A binder at this site must cover greasy side chains without stranding the charges between them. The target, an AsnC family transcriptional regulator from Pseudomonadota, presents a helical surface that mixes hydrophobic, acidic and basic residues, next to strands that offer backbone hydrogen bonds. The binder is an antibody Fv. Everything said here about structures and binding outcomes comes from computation, not measurement.

Target sequence: MIERTVALLSTQKLGLSMTVFVEVKLSGHGRRYLAEFEEAIIGHPEVLECYTMAGGMDFMLKVVAQDIASYERFLRDHLLQLPHVHEAHSNIAMSTVKRTTELPLD

Starting design: VH: EVQLVQSGAEVKKPGSSVKVSCKASGYTYQHEFDHWVRQAPGQGLEWIGEINADFDSTKYNQKFKDRATLTVDKSTSTAYMELSSLRSEDTAVYYCARSDLQRGILDFDVWGQGTLVTVSS VL: DIQMTQSPSSVSASVGDRVTITCKASQSVRTYLAWYQQKPGKSPKLLIYKAGILMSGVPSRFSDSGSGTDFTLTISSLQPEDFATYFCQQNRSSEYTFGGGTKVEIK

Computed backbone of the complex, before any changes:
Amino acid sequence: MIERTVALLSTQKLGLSMTVFVEVKLSGHGRRYLAEFEEAIIGHPEVLECYTMAGGMDFMLKVVAQDIASYERFLRDHLLQLPHVHEAHSNIAMSTVKRTTELPLD
Amino acid sequence: EVQLVQSGAEVKKPGSSVKVSCKASGYTYQHEFDHWVRQAPGQGLEWIGEINADFDSTKYNQKFKDRATLTVDKSTSTAYMELSSLRSEDTAVYYCARSDLQRGILDFDVWGQGTLVTVSS
Amino acid sequence: DIQMTQSPSSVSASVGDRVTITCKASQSVRTYLAWYQQKPGKSPKLLIYKAGILMSGVPSRFSDSGSGTDFTLTISSLQPEDFATYFCQQNRSSEYTFGGGTKVEIK
């Protein structure tokens, strides 16, 4: 039933006040392309979540950063350097309307 | 589509200051960086600095950091570049430009039309 | 600071010619190189970014090659609208630097 127990930390009090949702498109679709990207993304602690997507984009990332300048450096120095990245679309979260880990149990 | 429209040409004396404006039309503020670049007559391009006003982020080329000031008036969608202690070698066309952080294009894909600043005695 | 050196400073060419412009960085910029086109009296126009990615609407006759320190812009068949000055720019460093430009003129 319970996979694990973790503490929820305040990103704002840790100086990680920026959350960016990034849609990634790779230049190719073979299993090698996907596997190389997936292997590389795991090593980036700034990336809290990474999902494979149905539709036009290949991945959705949840990225945290201290501020816009540090996000730009992450984008320049890390994300755009990941294997096979063709497009990376950044969607900055301006505010949190709702965020919960509480599941709807019946 | 974003268009950047700059203020008109200026003639200045050495030692004075100039403030160039750059108004975005069609601009939905998307937390992008505004950049300033200059081009002296017959010369290449020189980056002056960048600003993201939503996040109080500024960075200057070390050459200009003591003389250049970048600001943004978010209510009018207008960026400003002020350069003080002008010299004759500051004669140039000054451009505002934007990158597209949202689309992952960190180079300058939108440019203003340029503002000629002439510094002469 | 990363210095960018372009060559040649100018080239004379005819419509239909293949034109090649080189850009050399003083240290590796990996793939963080962009190319701009500038026509007289106009602001620069971004053509290619991240070494090899064409901006939307840029004709396929424009291409680039290279990584690290040595980069090349190629126009495979020069058209009348391609007579302009071309600049490279590195953005590996957040203090962006530009090459000195290459003017492509009608022969």
């Amino acid at each position: 039933m319970i996979e694990r127990t973790v503490a929820l930390l305040s990103t704002q009090k840790l100086g990680l006040s920026m959350t960016v949702f990034v849609e990634v498109k790779l230049s190719g679709h073979g299993r090698r392309y996907l596997a190389e990207f997936e292997e590389a993304i795991i090593g980036h602690p700034e990336v809290l979540e990474c999902y494979t997507m149905a539709g036009g984009m290949d991945f959705m990332l949840k990225v945290v950063a201290q501020d816009i300048a540090s996000y730009e450096r992450f984008l320049r120095d890390h994300l755009l350097q990941l294997p096979h990245v063709h497009e990376a679309h950044s969607n900055i979260a301006m505010s949190t309307v709702k965020r919960t880990t509480e599941l709807p149990l019946d | 589509e974003v268009q950047l429209v700059q203020s008109g040409a200026e003639v200045k004396k050495p030692g004075s200051s100039v403030k160039v404006s750059c108004k975005a039309s069609g601009y939905t503020y998307q937390h992008e960086f505004d950049h300033w670049v200059r081009q002296a007559p017959g010369q290449g391009l020189e980056w002056i600095g960048e600003i993201n006003a939503d996040f109080d982020s500024t960075k200057y080329n070390q050459k200009f950091k003591d003389r250049a000031t970048l600001t943004v008036d978010k209510s009018t969608s207008t960026a400003y570049m002020e350069l003080s202690s002008l010299r004759s070698e500051d004669t140039a066309v000054y451009y505002c430009a934007r990158s597209d952080l949202q689309r992952g294009i960190l180079d300058f894909d939108v440019w203003g039309q340029g503002t000629l600043v002439t510094v002469s005695s | 600071d990363i210095q960018m050196t372009q060559s040649p400073s100018s080239v004379s060419a005819s419509v239909g010619d293949r034109v090649t412009i080189t850009c050399k960085a003083s240290q590796s910029v990996r793939t963080y190189l962009a190319w701009y086109q500038q026509k007289p009296g106009k602001s620069p126009k971004l053509l290619i970014y991240k070494a090899g990615i064409l901006m939307s609407g840029v004709p396929s006759r424009f291409s680039d090659s290279g990584s690290g320190t040595d980069f090349t812009l190629t126009i495979s068949s020069l058209q009348p609208e391609d007579f302009a000055t071309y600049f490279c720019q590195q953005n590996r460093s957040s203090e962006y630097t530009f090459g000195g430009g290459t003017k492509v003129e009608i022969k």

Residues are numbered sequentially along each chain, not by an antibody convention. Each trial is compared with the template, the best design so far.

## Trial 1: Mutations across three loops

All told, the variant combining heavy-chain p.Phe55Met/p.Gln102Thr with light-chain p.Arg92Gln/p.Ser94Asp is predicted to bind far more weakly, and the template stays. In the template, heavy-chain Phe55 rests on target Met18 and Ile68, and heavy-chain Gln102 pairs backbones with target Ser90. The two light-chain residues only graze the target. The variant cannot be placed reliably, so no particular contact or mutation can be blamed.

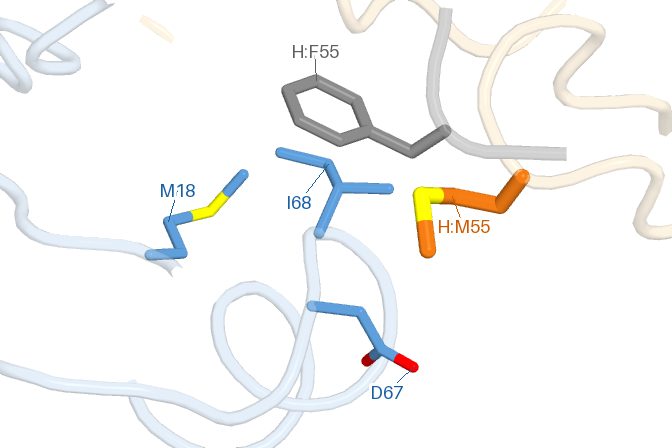
Heavy-chain p.Phe55Met near target Met18, Asp67 and Ile68, with the old side chain gray, the new one orange and the target blue. Here and below, any dashes link polar atoms that lie close in one sampled model; some don't hold up in repeat predictions, and the text doesn't count them.

## Trial 2: Serine at light-chain 91

With light-chain p.Asn91Ser, the binder is expected to bind more readily, and this variant becomes the template. The backbone hydrogen bond to target Arg76 survives. The gains lie elsewhere: light-chain Arg92 forms a salt bridge with target Asp77, and heavy-chain Arg103 settles against target His89. A smaller side chain may let the surrounding loops sit more comfortably.

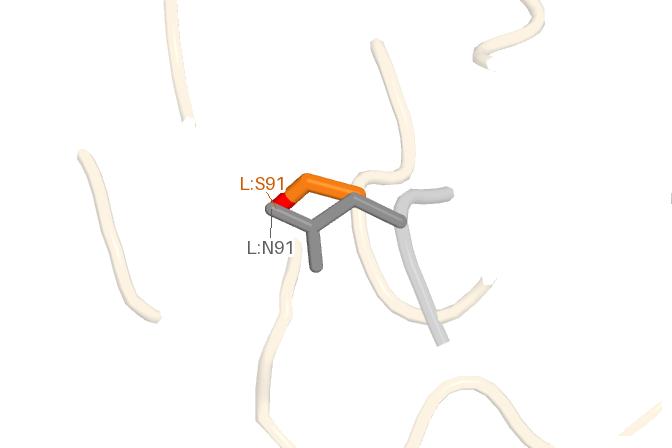
Light-chain p.Asn91Ser, with no target residue near enough to be drawn.

## Trial 3: Leucine at heavy-chain 104

Modelling heavy-chain p.Gly104Leu suggests poorer binding, so glycine stays. Glycine makes a backbone hydrogen bond with target Ala88, which leucine trades for packing against target Leu75, Leu80 and Ala88. Light-chain Lys50 also loses its bond to the backbone of target Val85. The added hydrophobic contact apparently fails to repay these losses.

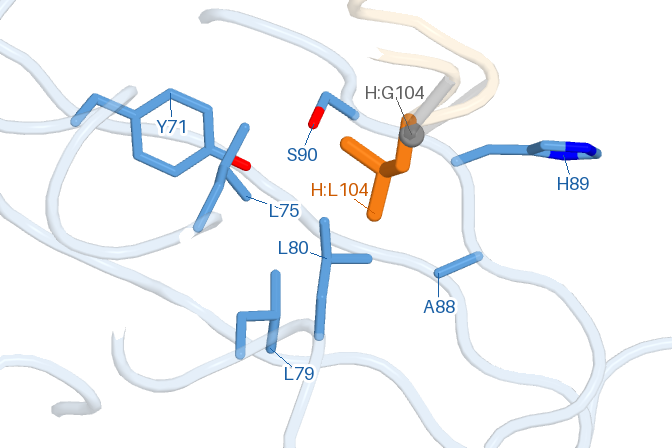
Heavy-chain p.Gly104Leu among target residues including Leu75, Leu80 and Ala88.

## Trial 4: Tryptophan at heavy-chain 106

All told, the heavy-chain p.Leu106Trp variant is predicted to bind more weakly and is set aside. Leucine lies against target Arg76 and Leu80, whereas tryptophan covers target Glu72, Leu75 and Arg76. New hydrogen bonds appear elsewhere, but heavy-chain Gly104 loses its bond to target Ala88, and light-chain Tyr32 stops packing against target Leu80 and Gln81. The large ring probably disturbs its neighbours.

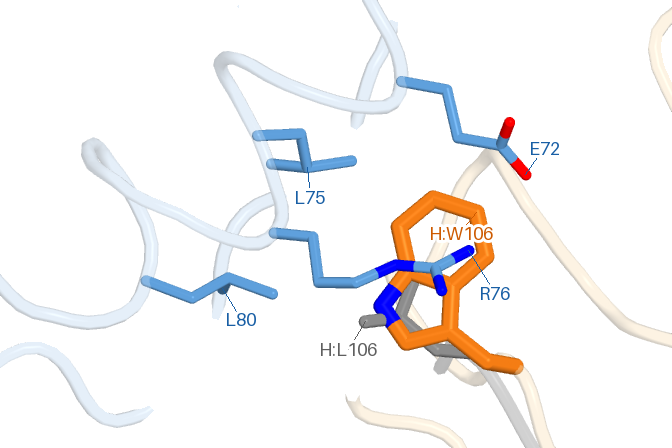
Heavy-chain p.Leu106Trp with target Glu72, Leu75, Arg76 and Leu80.

## Trial 5: Aspartate at heavy-chain 106

With heavy-chain p.Leu106Asp, the binder is expected to bind far less readily, so leucine stays. Aspartate might seem a natural partner for target Arg76, but no dependable model of the complex emerges. Leucine plausibly suits target Leu80 and the nonpolar stem of Arg76, where a carboxylate would be costly to strip of water.

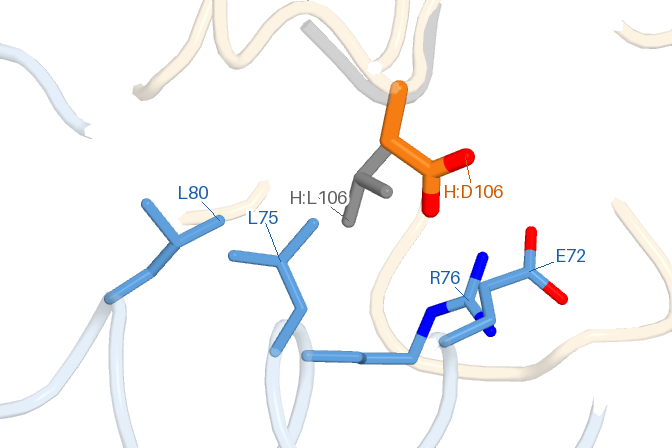
Heavy-chain p.Leu106Asp laid onto the template's pose, beside target Glu72, Leu75, Arg76 and Leu80.

## Trial 6: Alanine at light-chain 92

Modelling light-chain p.Arg92Ala suggests essentially unchanged binding, and the template keeps arginine. Alanine gives up the salt bridge to target Asp77 and only brushes target Arg76, while heavy-chain Arg103 loses its packing against target His89. The bridge seems to contribute little, as is common when water solvates the separated charges well.

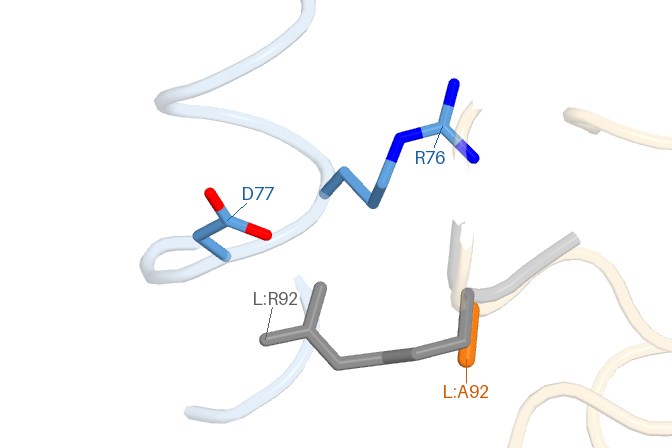
Light-chain p.Arg92Ala beside target Arg76 and Asp77.

## Trial 7: Lysine at light-chain 91

All told, the light-chain p.Ser91Lys variant is predicted to bind more weakly, so serine stays. Serine has a backbone hydrogen bond to target Arg76, but the variant's placement is too uncertain to read contacts from. A long, positive side chain may crowd or repel that arginine.

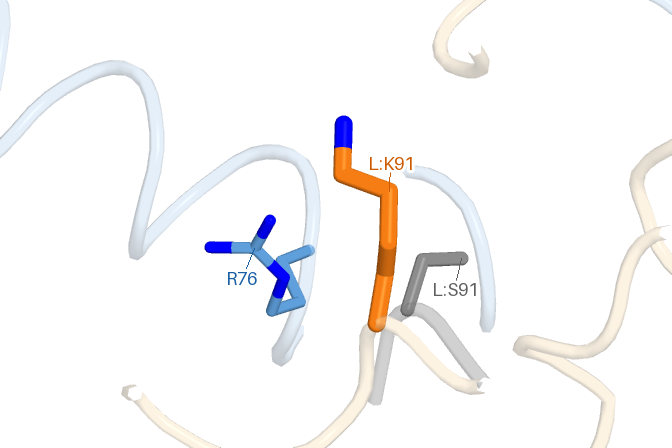
Light-chain p.Ser91Lys laid onto the template's pose, next to target Arg76.

## Trial 8: Leucine at light-chain 32

With light-chain p.Tyr32Leu, the binder is expected to bind more readily, and the mutation joins the template. Tyrosine lies against target Leu80 and Gln81 and hydrogen-bonds to Gln81 and the backbone of target Arg76. Leucine gives up those bonds and simply nestles against Arg76 and Leu80. Compact nonpolar contact appears to be worth more here than hydrogen bonds that water could also supply.

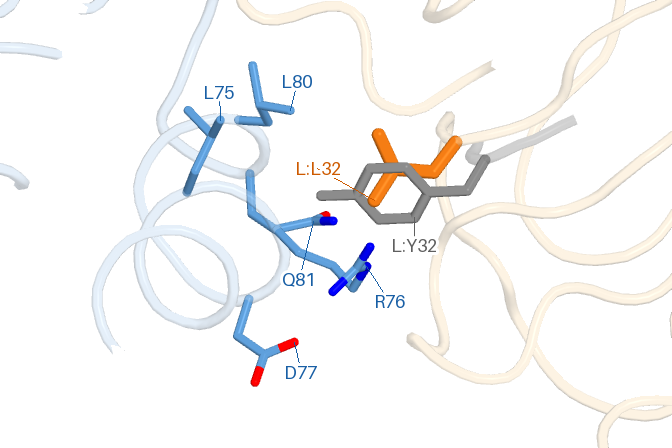
Light-chain p.Tyr32Leu with target residues including Arg76, Leu80 and Gln81.

## Trial 9: Aspartate at heavy-chain 106 in a new setting

Modelling heavy-chain p.Leu106Asp on the updated template suggests far poorer binding, and leucine is retained. Where leucine contacts target Arg76 and Leu80, aspartate again yields no trustworthy pose. The repeat supports the inference that this position needs a nonpolar side chain.

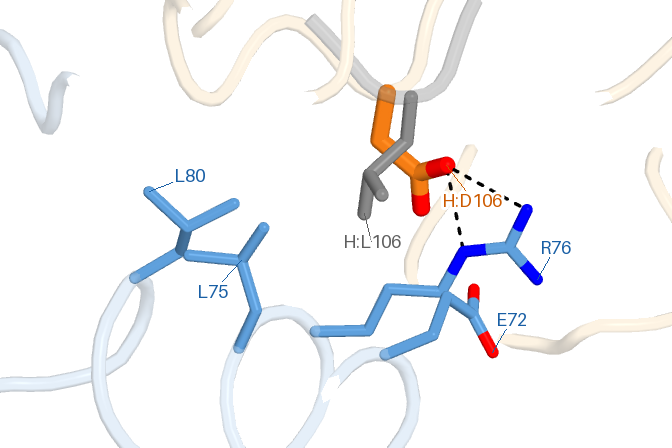
Heavy-chain p.Leu106Asp with target Glu72, Leu75, Arg76 and Leu80.

## Trial 10: Mutations around the rim

All told, the variant combining heavy-chain p.Gln30Pro/p.Ser57Tyr with light-chain p.Arg30Gly/p.Thr31Ser is predicted to bind more strongly, and all four mutations enter the template. Heavy-chain Pro30 reaches target Met94, where glutamine has no lasting contact. Heavy-chain Tyr57 covers target Ile68 and Ala69, which serine only skims. Light-chain Gly30 surrenders most of arginine's contact with target Gln81, and light-chain position 31 has no steady contact either way.

Meanwhile, heavy-chain His31 leaves target Met94, and the backbone bond to target Ser90 passes from heavy-chain Gln102 to Leu101. Broader hydrophobic cover is a plausible explanation, but no mutation can be credited alone.

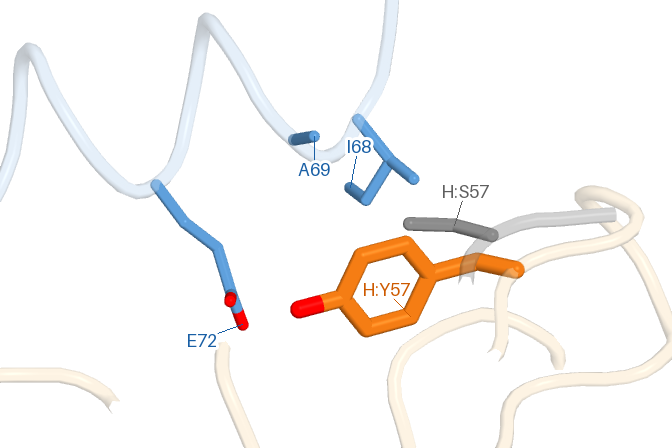
Heavy-chain p.Ser57Tyr with target Ile68, Ala69 and Glu72.

## Trial 11: A charge reversal and larger side chains

With heavy-chain p.Glu50Lys/p.Gly104Ser/p.Leu106Trp and light-chain p.Ser93Trp, the binder is expected to bind less readily, and the template stands. Heavy-chain Lys50 turns a like-charge pairing with target Glu72 into a salt bridge, but sits near the positive target Arg76. Heavy-chain Ser104 bonds to the backbone of target Ala88, heavy-chain Trp106 spreads over the helical surface, and light-chain position 93 remains marginal. Heavy-chain Phe33, however, loses target Ile68 and Glu72. That loss may outweigh the gains, though the mutations cannot be separated.

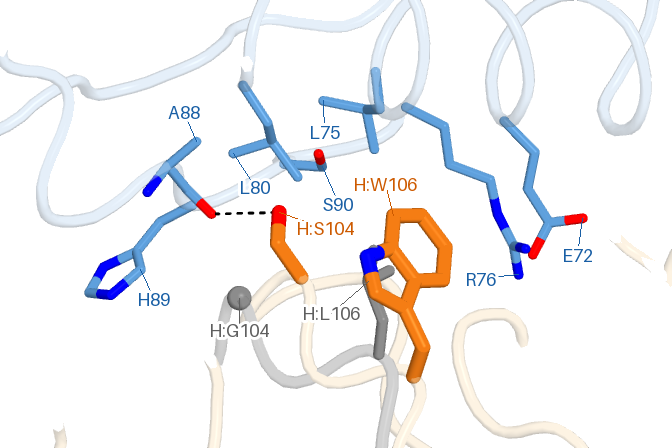
Heavy-chain p.Gly104Ser/p.Leu106Trp with target residues including Glu72, Arg76, Leu80 and Ala88.

## Trial 12: Aspartate at light-chain 32

Modelling light-chain p.Leu32Asp suggests far poorer binding, so leucine stays. Aspartate exchanges packing against target Leu80 for a hydrogen bond to target Gln81, and light-chain Lys50 shifts from target Val85 and His86 to Leu80. Tyrosine and aspartate both bond to Gln81, yet each fares worse than leucine, which points to nonpolar fit as this position's job.

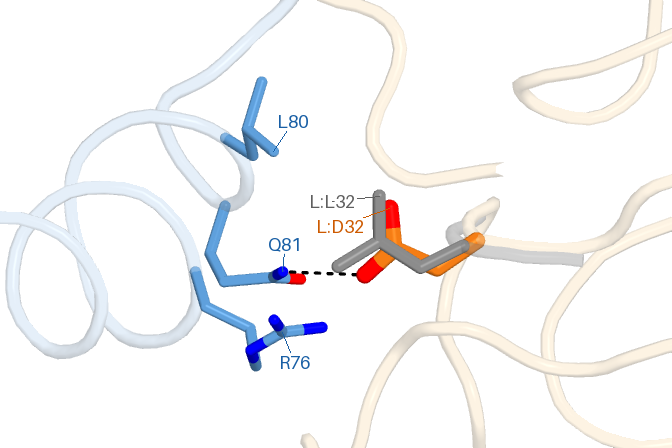
Light-chain p.Leu32Asp with target Arg76, Leu80 and Gln81.

## Trial 13: Adding tyrosines, replacing arginines

All told, the variant combining heavy-chain p.Pro30Tyr/p.Arg103Thr/p.Gly104Tyr with light-chain p.Arg92Asp is predicted to bind far more weakly and is dropped. Heavy-chain Tyr30 adds contact with target Ile92, heavy-chain position 103 stays peripheral, and heavy-chain Tyr104 presses on target Leu80, Glu87 and Ala88. Light-chain Asp92 swaps the salt bridge with target Asp77 for a hydrogen bond to target Gln81. Since trial 6 suggests that bridge is dispensable, the added bulk or new negative charge is a likelier cause, but neither is isolated.

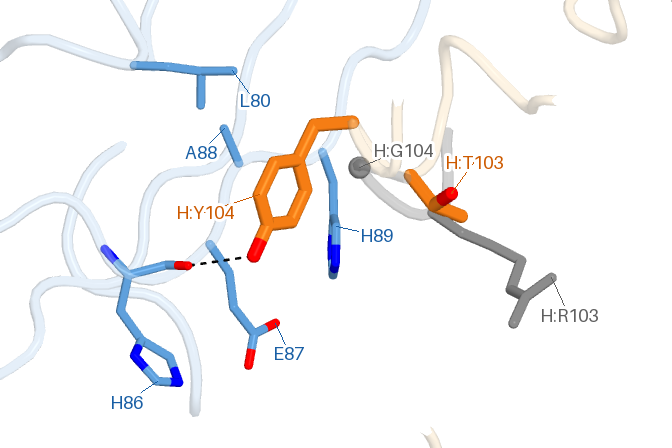
Heavy-chain p.Arg103Thr/p.Gly104Tyr with target Leu80, His86, Glu87, Ala88 and His89.

## Trial 14: Isoleucine at heavy-chain 31

With heavy-chain p.His31Ile, the binder is expected to bind less readily, so histidine stays. Histidine scarcely meets target Ile92, while isoleucine sits against target Ser90 and Ile92. Elsewhere, backbone bonds rearrange, heavy-chain Phe33 loses target Glu72, and light-chain Lys50 loses target His86. These mixed changes do not clearly explain the result.

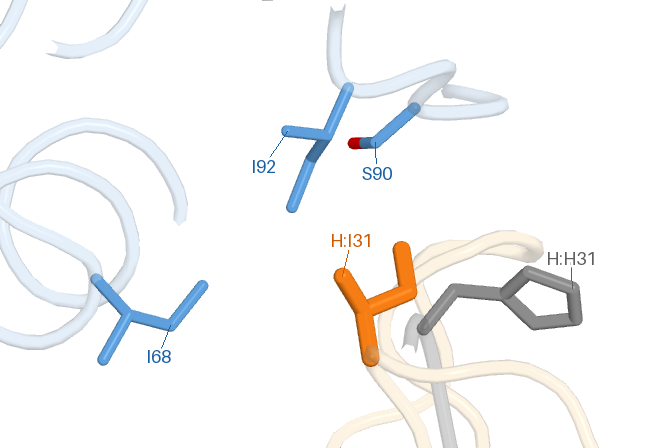
Heavy-chain p.His31Ile with target Ile68, Ser90 and Ile92.

## Trial 15: Tyrosine at heavy-chain 55

Modelling heavy-chain p.Phe55Tyr suggests poorer binding, and phenylalanine is kept. Phenylalanine spans target Met18, Ile68, Ile92 and Met94, while tyrosine holds only Met18 and Ile68. Heavy-chain Pro30 and Tyr57 lose contacts with this patch too. The hydroxyl is probably awkward to bury in so nonpolar a setting.

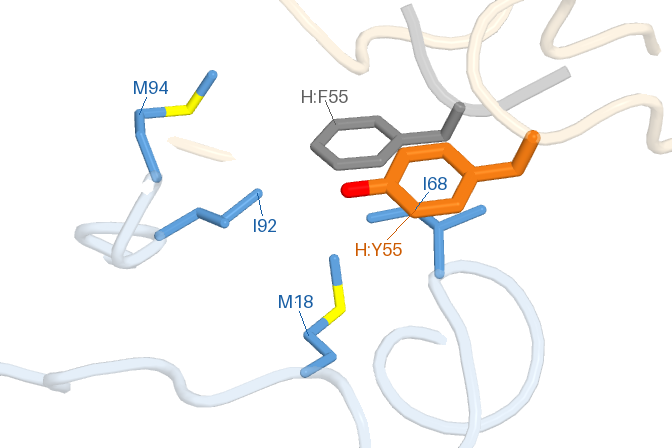
Heavy-chain p.Phe55Tyr with target Met18, Ile68, Ile92 and Met94.

## Trial 16: Proline at heavy-chain 33

All told, the heavy-chain p.Phe33Pro variant is predicted to bind more weakly, leaving the template unchanged. Phenylalanine lies across target Ile68 and Glu72, whereas proline makes no lasting contact. Losing the ring is the simplest explanation, though proline may also strain the local backbone.

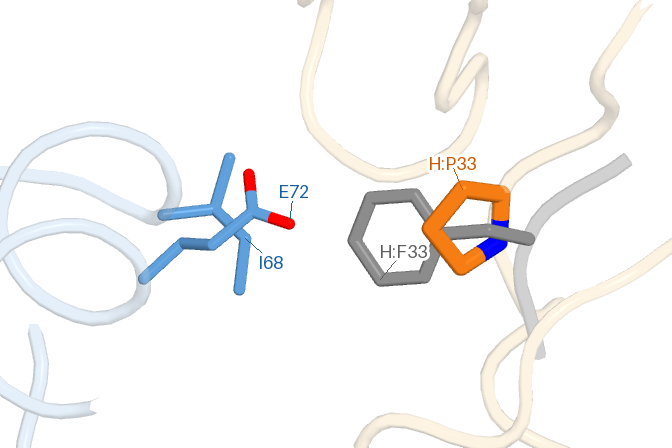
Heavy-chain p.Phe33Pro with target Ile68 and Glu72.

## The resulting design

The best design carries heavy-chain p.Gln30Pro/p.Ser57Tyr and light-chain p.Arg30Gly/p.Thr31Ser/p.Tyr32Leu/p.Asn91Ser. It is predicted to bind far better than the starting design, with a confidently modelled interface.

Final design: VH: EVQLVQSGAEVKKPGSSVKVSCKASGYTYPHEFDHWVRQAPGQGLEWIGEINADFDYTKYNQKFKDRATLTVDKSTSTAYMELSSLRSEDTAVYYCARSDLQRGILDFDVWGQGTLVTVSS VL: DIQMTQSPSSVSASVGDRVTITCKASQSVGSLLAWYQQKPGKSPKLLIYKAGILMSGVPSRFSDSGSGTDFTLTISSLQPEDFATYFCQQSRSSEYTFGGGTKVEIK

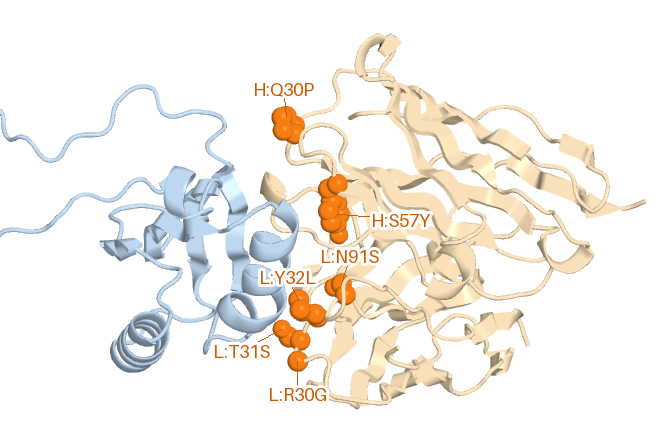
The whole final complex, with the target pale blue, the binder pale orange and side chains that differ from the start as orange spheres.

On the target patch formed by Met18, Ile68, Ala69, Ile92 and Met94, the predictions favor broad, largely aromatic cover. Phenylalanine is preferred at heavy-chain 33 and 55, joined by heavy-chain Pro30 and Tyr57, whose support comes only from a combined trial. Around target Arg76 and Leu80, they favor leucine at heavy-chain 106 and light-chain 32, with a small residue at light-chain 91. Glycine is favored at heavy-chain 104, beside the target strand.

Hydrogen bonds complete the modelled interface: heavy-chain Leu101 and Gln102 meet target Ser90 and Asn91, light-chain Ser91 and Tyr96 hold target Arg76, and light-chain Lys50 reaches the backbone of target Val85. The salt bridge from light-chain Arg92 appears optional.

The predictions disfavor aspartate at heavy-chain 106 or light-chain 32 especially strongly. They also disfavor extra bulk at heavy-chain 104 and 106, lysine at light-chain 91, isoleucine at heavy-chain 31 and a hydroxyl on heavy-chain Phe55. Overall, they favor nonpolar side chains sized to fit without displacing their neighbours' contacts.